# Fitting a nanobody to a helical face of charged and nonpolar residues

A surface that mixes nonpolar side chains with lysine, arginine and glutamate poses a chemical problem: a binder must cover the greasy parts without stranding charges away from water. Here that surface lies mostly on helices of the toxin Cry1Ac domain D-VI-related protein from Enterococcus hirae, and the binder is a nanobody. All structures and binding effects described here are computed, and none has been measured.

Target sequence: MTVNAAQQVTVSDSTVRNAVEAVNNLFTDNTYTTLSPNTTTETIKEARTLILKAAGKCDIVHLSNLCKKAESLLLEST

Starting nanobody: EVQLVESGGGLVQPGGSLTLSCAASGSVGDIEYMAWYRQAPGKKRELVAGITSDLTPHYMDSVKGRFTISRDNAKNSVYLQMNSLRAEDTAVYYCTAVIWDERAGRYVQYWGQGTLVTVSS

The two are predicted to dock like this:
Amino acid sequence: MTVNAAQQVTVSDSTVRNAVEAVNNLFTDNTYTTLSPNTTTETIKEARTLILKAAGKCDIVHLSNLCKKAESLLLEST
Amino acid sequence: EVQLVESGGGLVQPGGSLTLSCAASGSVGDIEYMAWYRQAPGKKRELVAGITSDLTPHYMDSVKGRFTISRDNAKNSVYLQMNSLRAEDTAVYYCTAVIWDERAGRYVQYWGQGTLVTVSS
């Protein structure tokens, strides 16, 4: 997984940037190991929606896997 | 292994309608979303419509109001109803899906072989 390559793609397109920002905001930092305190089922669902809008413009598989990780971490905390 | 199989393409007159179908078969895990792309000769492949597992659809502007994407989760299938077809809709249409691969422990994107839609008088 290369975060730099995904970030490089997102700089050129606001739709892609919005999806990446929404996914990154699910976590406290770029290690994607700890959820932000604000992360909920709804914020994860919103991020998934933004990923779909970015389809065909970026690596949506990577973003989807980060959302899956957020989902798993949320289940562990509850 | 997962395979996507499209059907429903063909020759239709301007203003006509077609329905494309695509089914995922094999060891199909959770399907995060499914979508249709198209590629006209000499052009890049472009997204037409996508739909998430909760049945939320999205469309590119050029097809809004004319095309409807739908999904049958029980059949692992996605459909594209294409109405008011125009010559510029002529393309090979590809089904794609992002599906959980249990062996890899991650989502993987799969593509179909494509089905040709020709809109011509």

Numbering is sequential along each chain, not by an antibody scheme. Mutations are always in the binder, and each mutant is built from and compared with the reference, the best design so far.

## CDR1 and CDR3

Q: What does E32H+Y33V do in CDR1?

A: It is predicted to weaken binding. Binder E32 forms a salt bridge with target R48, whereas histidine only packs against target R48 and S64. Binder Y33 rests on target L52 and I60, while valine merely grazes the surface. Either loss could matter.

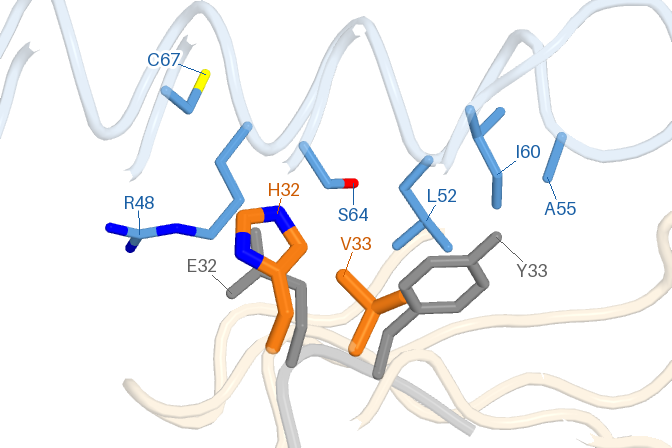
E32H+Y33V near target R48, L52, I60 and S64, with old side chains gray, new ones orange and target residues blue. The close-ups each come from a single predicted structure, whose polar contacts are dashed; a bond that most other predictions lack is treated as absent in the text.

Q: How does E32W fare alone?

A: Predicted affinity is lower. Tryptophan gives up the salt bridge with target R48 to lie against target I60 and S64. The added nonpolar contact apparently does not compensate for placing a bulky ring at this polar spot.

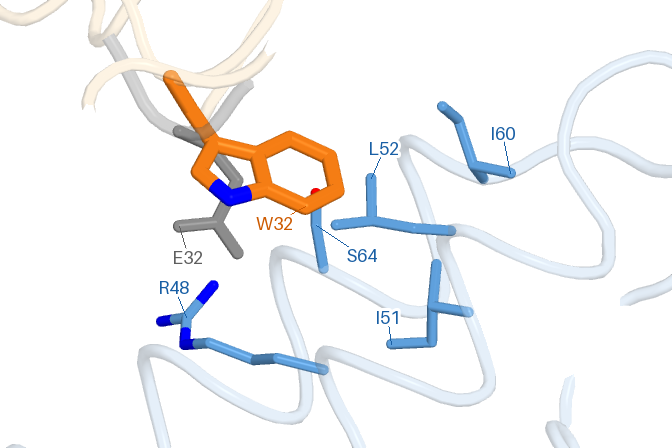
E32W with target R48, I60 and S64.

Q: What follows from Y107I in CDR3?

A: The mutant is inferior by the score. Binder Y107 lies across target S64, N65 and K68, with a backbone hydrogen bond to that asparagine. Isoleucine cannot be placed reliably, so a preference for a flat ring is only an inference.

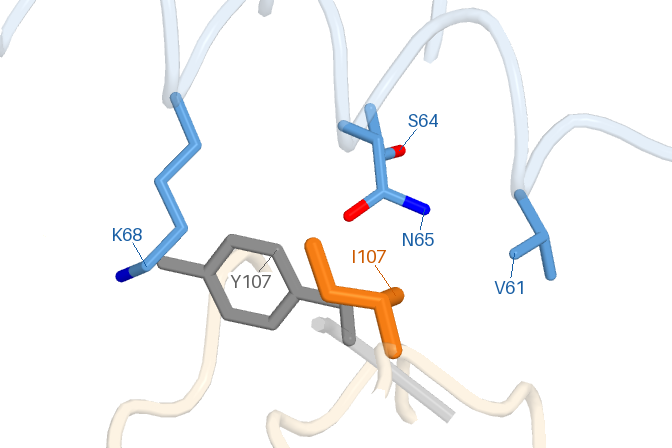
Y107I with target V61, S64, N65 and K68.

Q: What happens when both loops change, in Y33E+Y107V?

A: The pair is predicted to impair binding severely. It removes two rings that pack against the target, and puts a charge where binder Y33 meets nonpolar target L52 and I60. The modelled arrangement is uncertain, and the two effects cannot be separated. The starting design remains the reference.

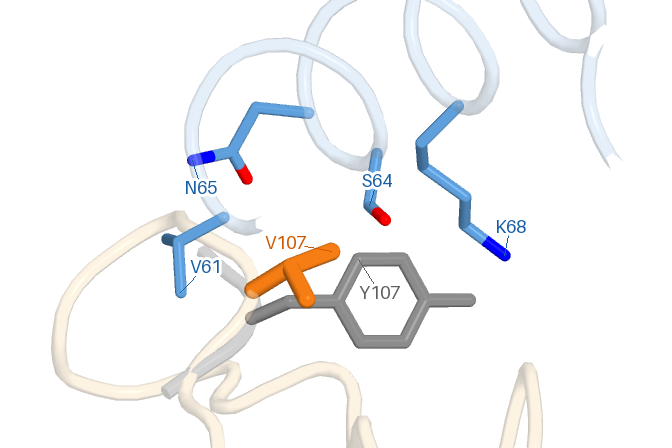
Y107V with target V61, S64, N65 and K68.

## The charged patch and its surroundings

Q: What is the effect of S53K in CDR2?

A: It is predicted to strengthen binding and becomes the reference. Serine hydrogen-bonds to target R48; lysine packs along that arginine and reaches target E71 to form a salt bridge. Binder D54 also gains a salt bridge with target R48. These pairings seem to outweigh the lysine's closeness to the positive target residues R48 and K68.

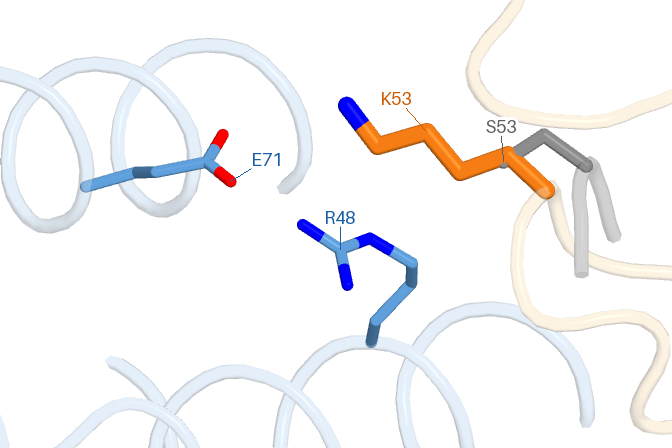
S53K with target R48 and E71.

Q: How does the CDR1 charge reversal E32R compare?

A: It is predicted to be damaging. Arginine still touches target R48, but like charges now meet where there was a salt bridge. Binder K53 also loses its pairing with target E71, suggesting that the extra positive charge unsettles the patch.

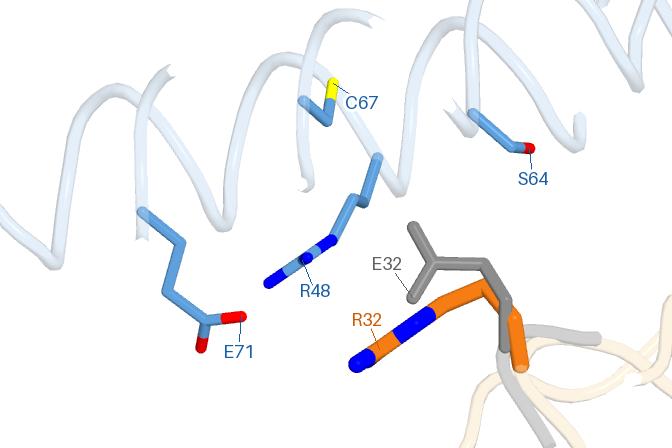
E32R with target R48, S64 and E71.

Q: What does K53H do in CDR2?

A: Predicted affinity is much lower. Histidine hydrogen-bonds to target R48, as serine did, but forms no salt bridge with target E71. Shorter and mostly neutral, it probably lacks both the reach and the charge that lysine supplies.

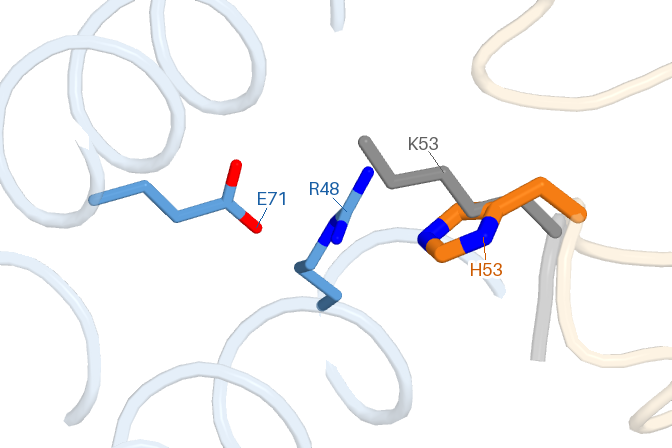
K53H with target R48 and E71.

Q: And G50D, at the start of CDR2?

A: This mutant is far inferior by the score. Glycine only brushes target L52, and aspartate adds little beyond a light touch on target A55. Meanwhile, salt bridges from binder K53 and D54 to target E71 and R48 disappear. A carboxylate beside nonpolar residues may be costly to bury and may displace the loop.

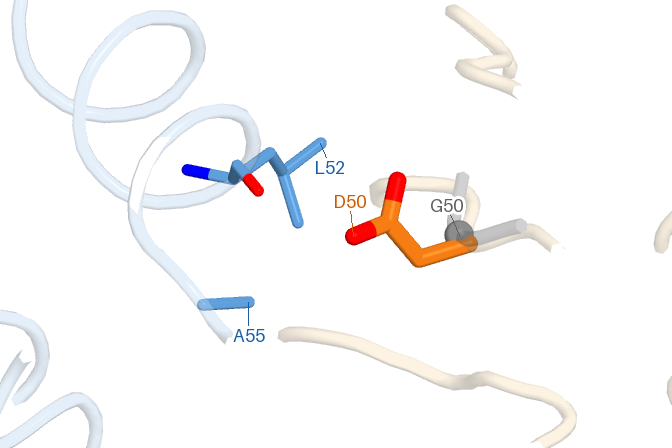
G50D with target L52 and A55.

Q: What comes of W100K in CDR3?

A: It is predicted to weaken binding greatly. Tryptophan packs against target K68, whereas lysine finds no lasting contact, and the same two CDR2 salt bridges are lost. An aromatic face plausibly suits the target's lysine much better than another positive charge does.

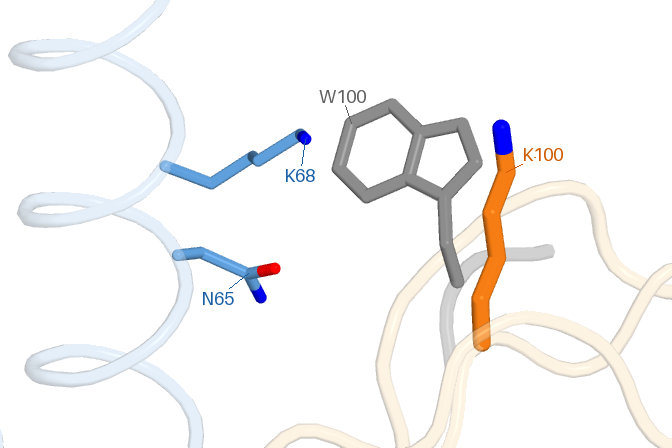
W100K with target N65 and K68.

Q: How does E32Y in CDR1 fare?

A: It is predicted to be highly damaging. Tyrosine lies against target R48 and S64 without pairing charges, and those two CDR2 salt bridges again vanish. Together with the tryptophan result, this suggests that binder position 32 accommodates large rings poorly.

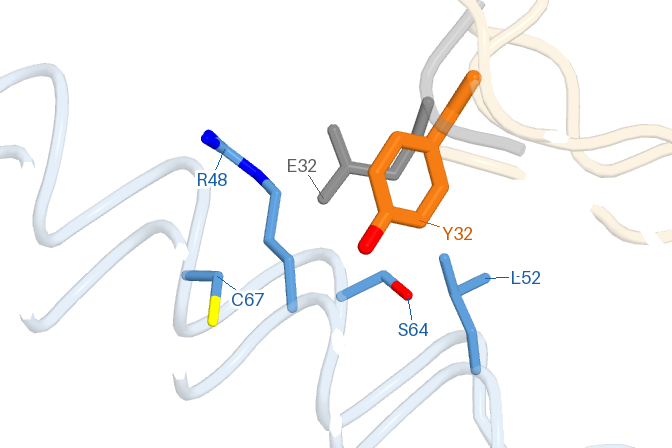
E32Y with target R48, L52 and S64.

## The nonpolar patch around target L52 and I60

Q: What does Y33I do in CDR1?

A: It is predicted to improve binding greatly, and joins S53K in the reference. Tyrosine contacts target R48, I51, L52 and I60 and hydrogen-bonds to the arginine's backbone. Isoleucine keeps only target L52, while binder V98 gains contact with target I60. A compact hydrophobe may let the surfaces settle together, though the contacts alone do not explain so large a gain.

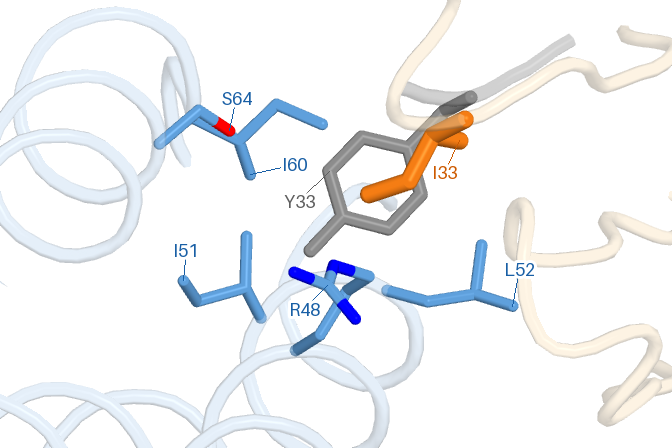
Y33I with target R48, I51, L52 and I60.

Q: What about I33Y+V98I, spanning CDR1 and CDR3?

A: Predicted affinity is lower. Tyrosine recovers its former contacts, and binder I98 reaches target V61 as well as I60. Given the previous mutant, the returning tyrosine is the likelier cause: touching more residues need not mean fitting better.

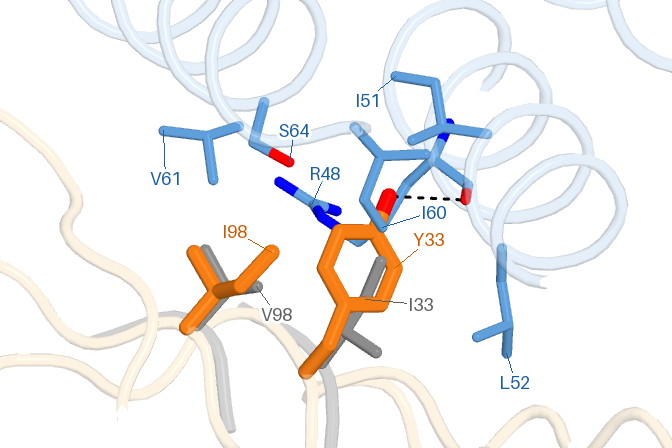
I33Y+V98I with target R48, L52, I60 and V61.

Q: How does H58D in CDR2 compare?

A: It is predicted to be tolerated, with no clear change, and is not carried forward. Aspartate keeps histidine's packing against target L52 and K53 and adds a salt bridge to that lysine. The cost of taking water from the charges may cancel their attraction.

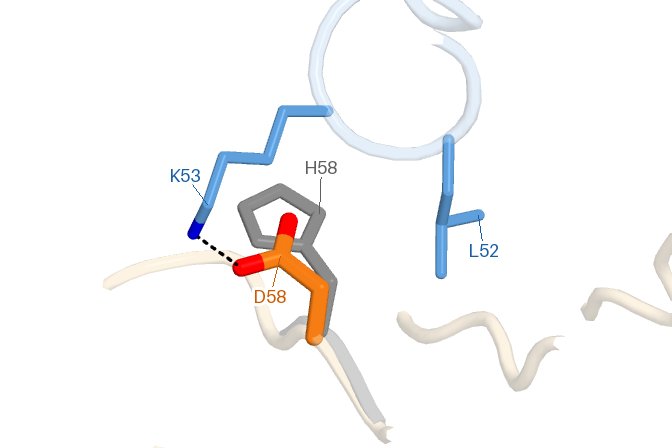
H58D with target L52 and K53.

## The loops facing target R48 and S64

Q: What is the effect of E32D+V98I, in CDR1 and CDR3?

A: Predicted affinity is about the same, so the reference stands. Aspartate preserves the salt bridge with target R48, adds a hydrogen bond to target S64 and avoids glutamate's closeness to target E71. Binder I98 touches target S64 in addition to I60. These conservative changes appear to offer an equivalent fit.

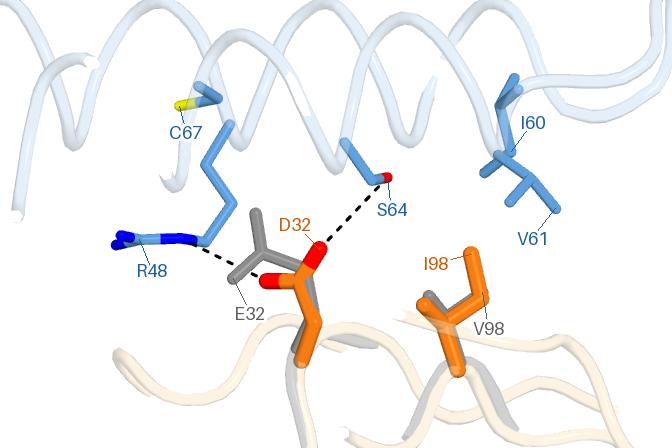
E32D+V98I with target R48, I60 and S64.

Q: What does E32S+Y107F do in the same loops?

A: The pair is superior by the score, and both mutations enter the reference. Serine scarcely reaches target R48, giving up the salt bridge but removing a negative charge near target E71, although binder D30 now approaches that glutamate. Phenylalanine retains tyrosine's contacts with target S64, N65 and K68, so the hydroxyl seems dispensable. Binder I33 gains packing against target I51, and binder K53 no longer sits close to target K68. Neither mutation can be credited alone.

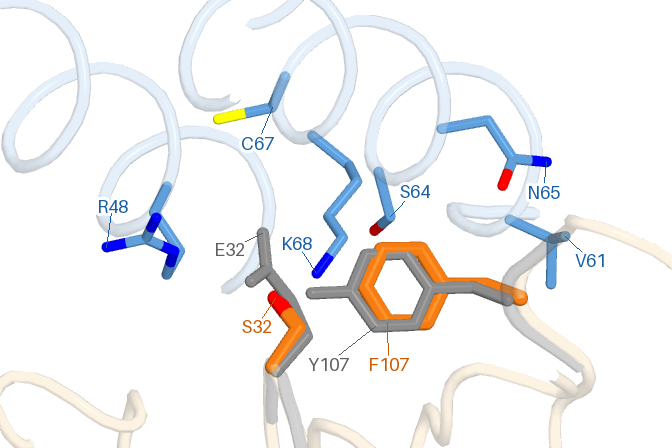
E32S+Y107F with target R48, S64, N65 and K68.

Q: How does S32I+D54E, in CDR1 and CDR2, fare?

A: It is predicted to impair binding. Isoleucine meets target S64, while glutamate keeps aspartate's contact with target K45 and salbridge with target R48. Binder I33, however, loses its packing against target I51. Extra bulk at either position may shift the fit.

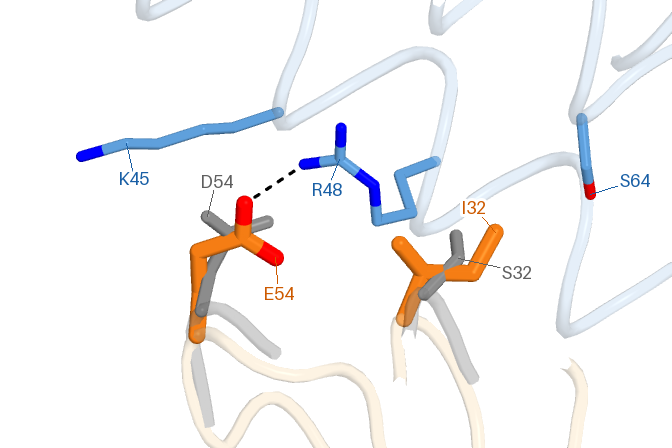
S32I+D54E with target K45, R48 and S64.

## Side chains beside target L52 and I60

Q: What follows from I51Y in the binder's CDR2?

A: Predicted affinity is far lower. Both side chains only skim target L52, so direct contacts do not explain it. Elsewhere, binder L47 and T56 lose contact with target G56 and T49, respectively, while binder Y37 gains contacts. The larger ring may disturb the nanobody's own packing.

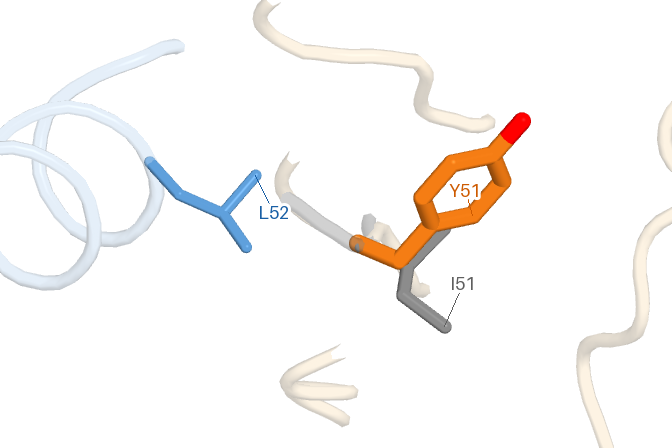
Binder I51Y with target L52.

Q: What does V98I in CDR3 do alone?

A: The mutant is level with the reference by the score, so valine stays. Either residue rests on target I60, and the extra carbon adds no contact. This supports the inference that tyrosine causes the decline in I33Y+V98I.

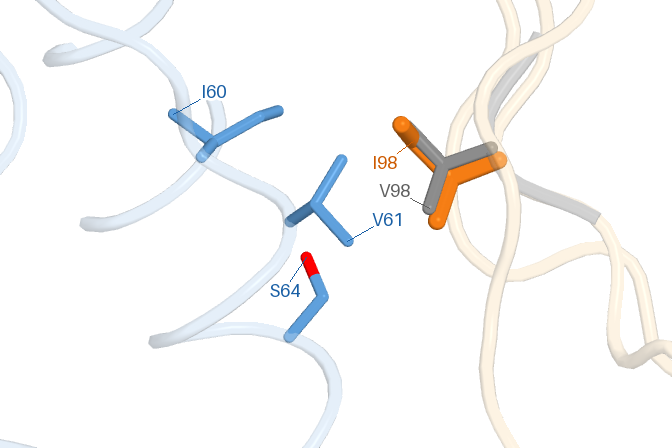
V98I with target I60, V61 and S64.

Q: What comes of S32K+T52V, in CDR1 and CDR2?

A: The combination is predicted to weaken binding sharply. Lysine brings positive charge to a position near target R48, and valine removes the hydroxyl from a threonine that packs against target R48 and L52. No dependable arrangement emerges, leaving the cause unresolved, although repulsion would agree with E32R.

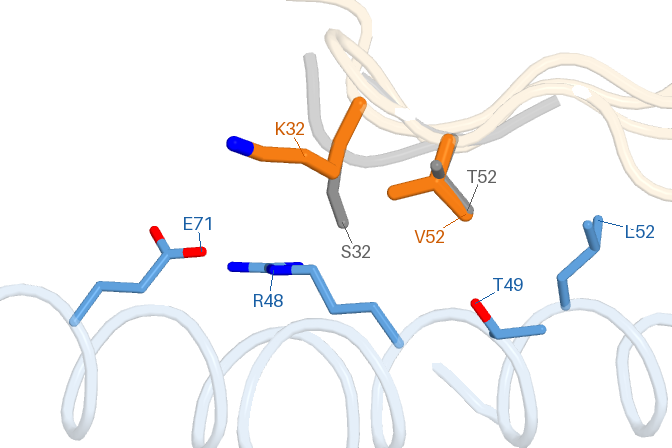
S32K+T52V with target R48, T49, L52 and E71.

## The whole interface

The best design carries E32S+Y33I+S53K+Y107F. Its predicted affinity is far higher than that of the start, and its interface is modelled with confidence.

Final nanobody: EVQLVESGGGLVQPGGSLTLSCAASGSVGDISIMAWYRQAPGKKRELVAGITKDLTPHYMDSVKGRFTISRDNAKNSVYLQMNSLRAEDTAVYYCTAVIWDERAGRFVQYWGQGTLVTVSS

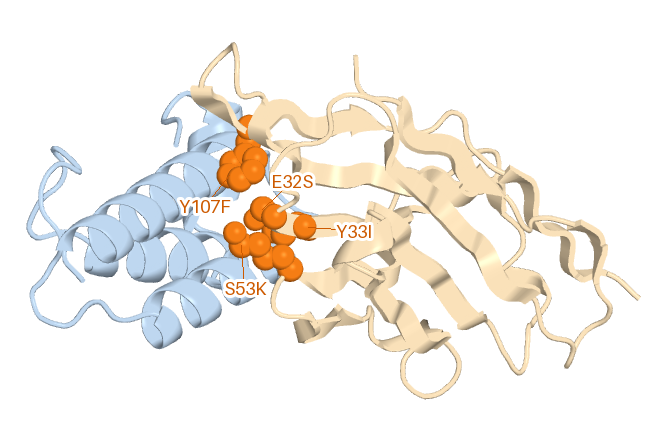
The final complex, with the target pale blue, the binder pale orange and side chains that differ from the start as orange spheres.

The predictions favor compact hydrophobes over the nonpolar patch: binder I33 on target I51 and L52, and valine or isoleucine at binder position 98 on target I60. Binder T52 and H58 also cover target L52, while framework Y37 and L47 meet the target around A55. At the charged patch, they favor binder K53 paired with target E71, alongside binder D54 paired with target R48. In CDR3 they favor aromatic rings, with binder W100 and F107 against target K68, which also pairs with binder D30.

Binder position 32 does best with a small polar or acidic side chain. The predictions disfavor bulk or positive charge there, as well as aspartate at binder position 50, tyrosine at 33 or 51, and loss of the rings at 100 and 107. An added contact or salt bridge is no guarantee of higher predicted affinity, so each mutation is best judged together with its effect on neighboring contacts.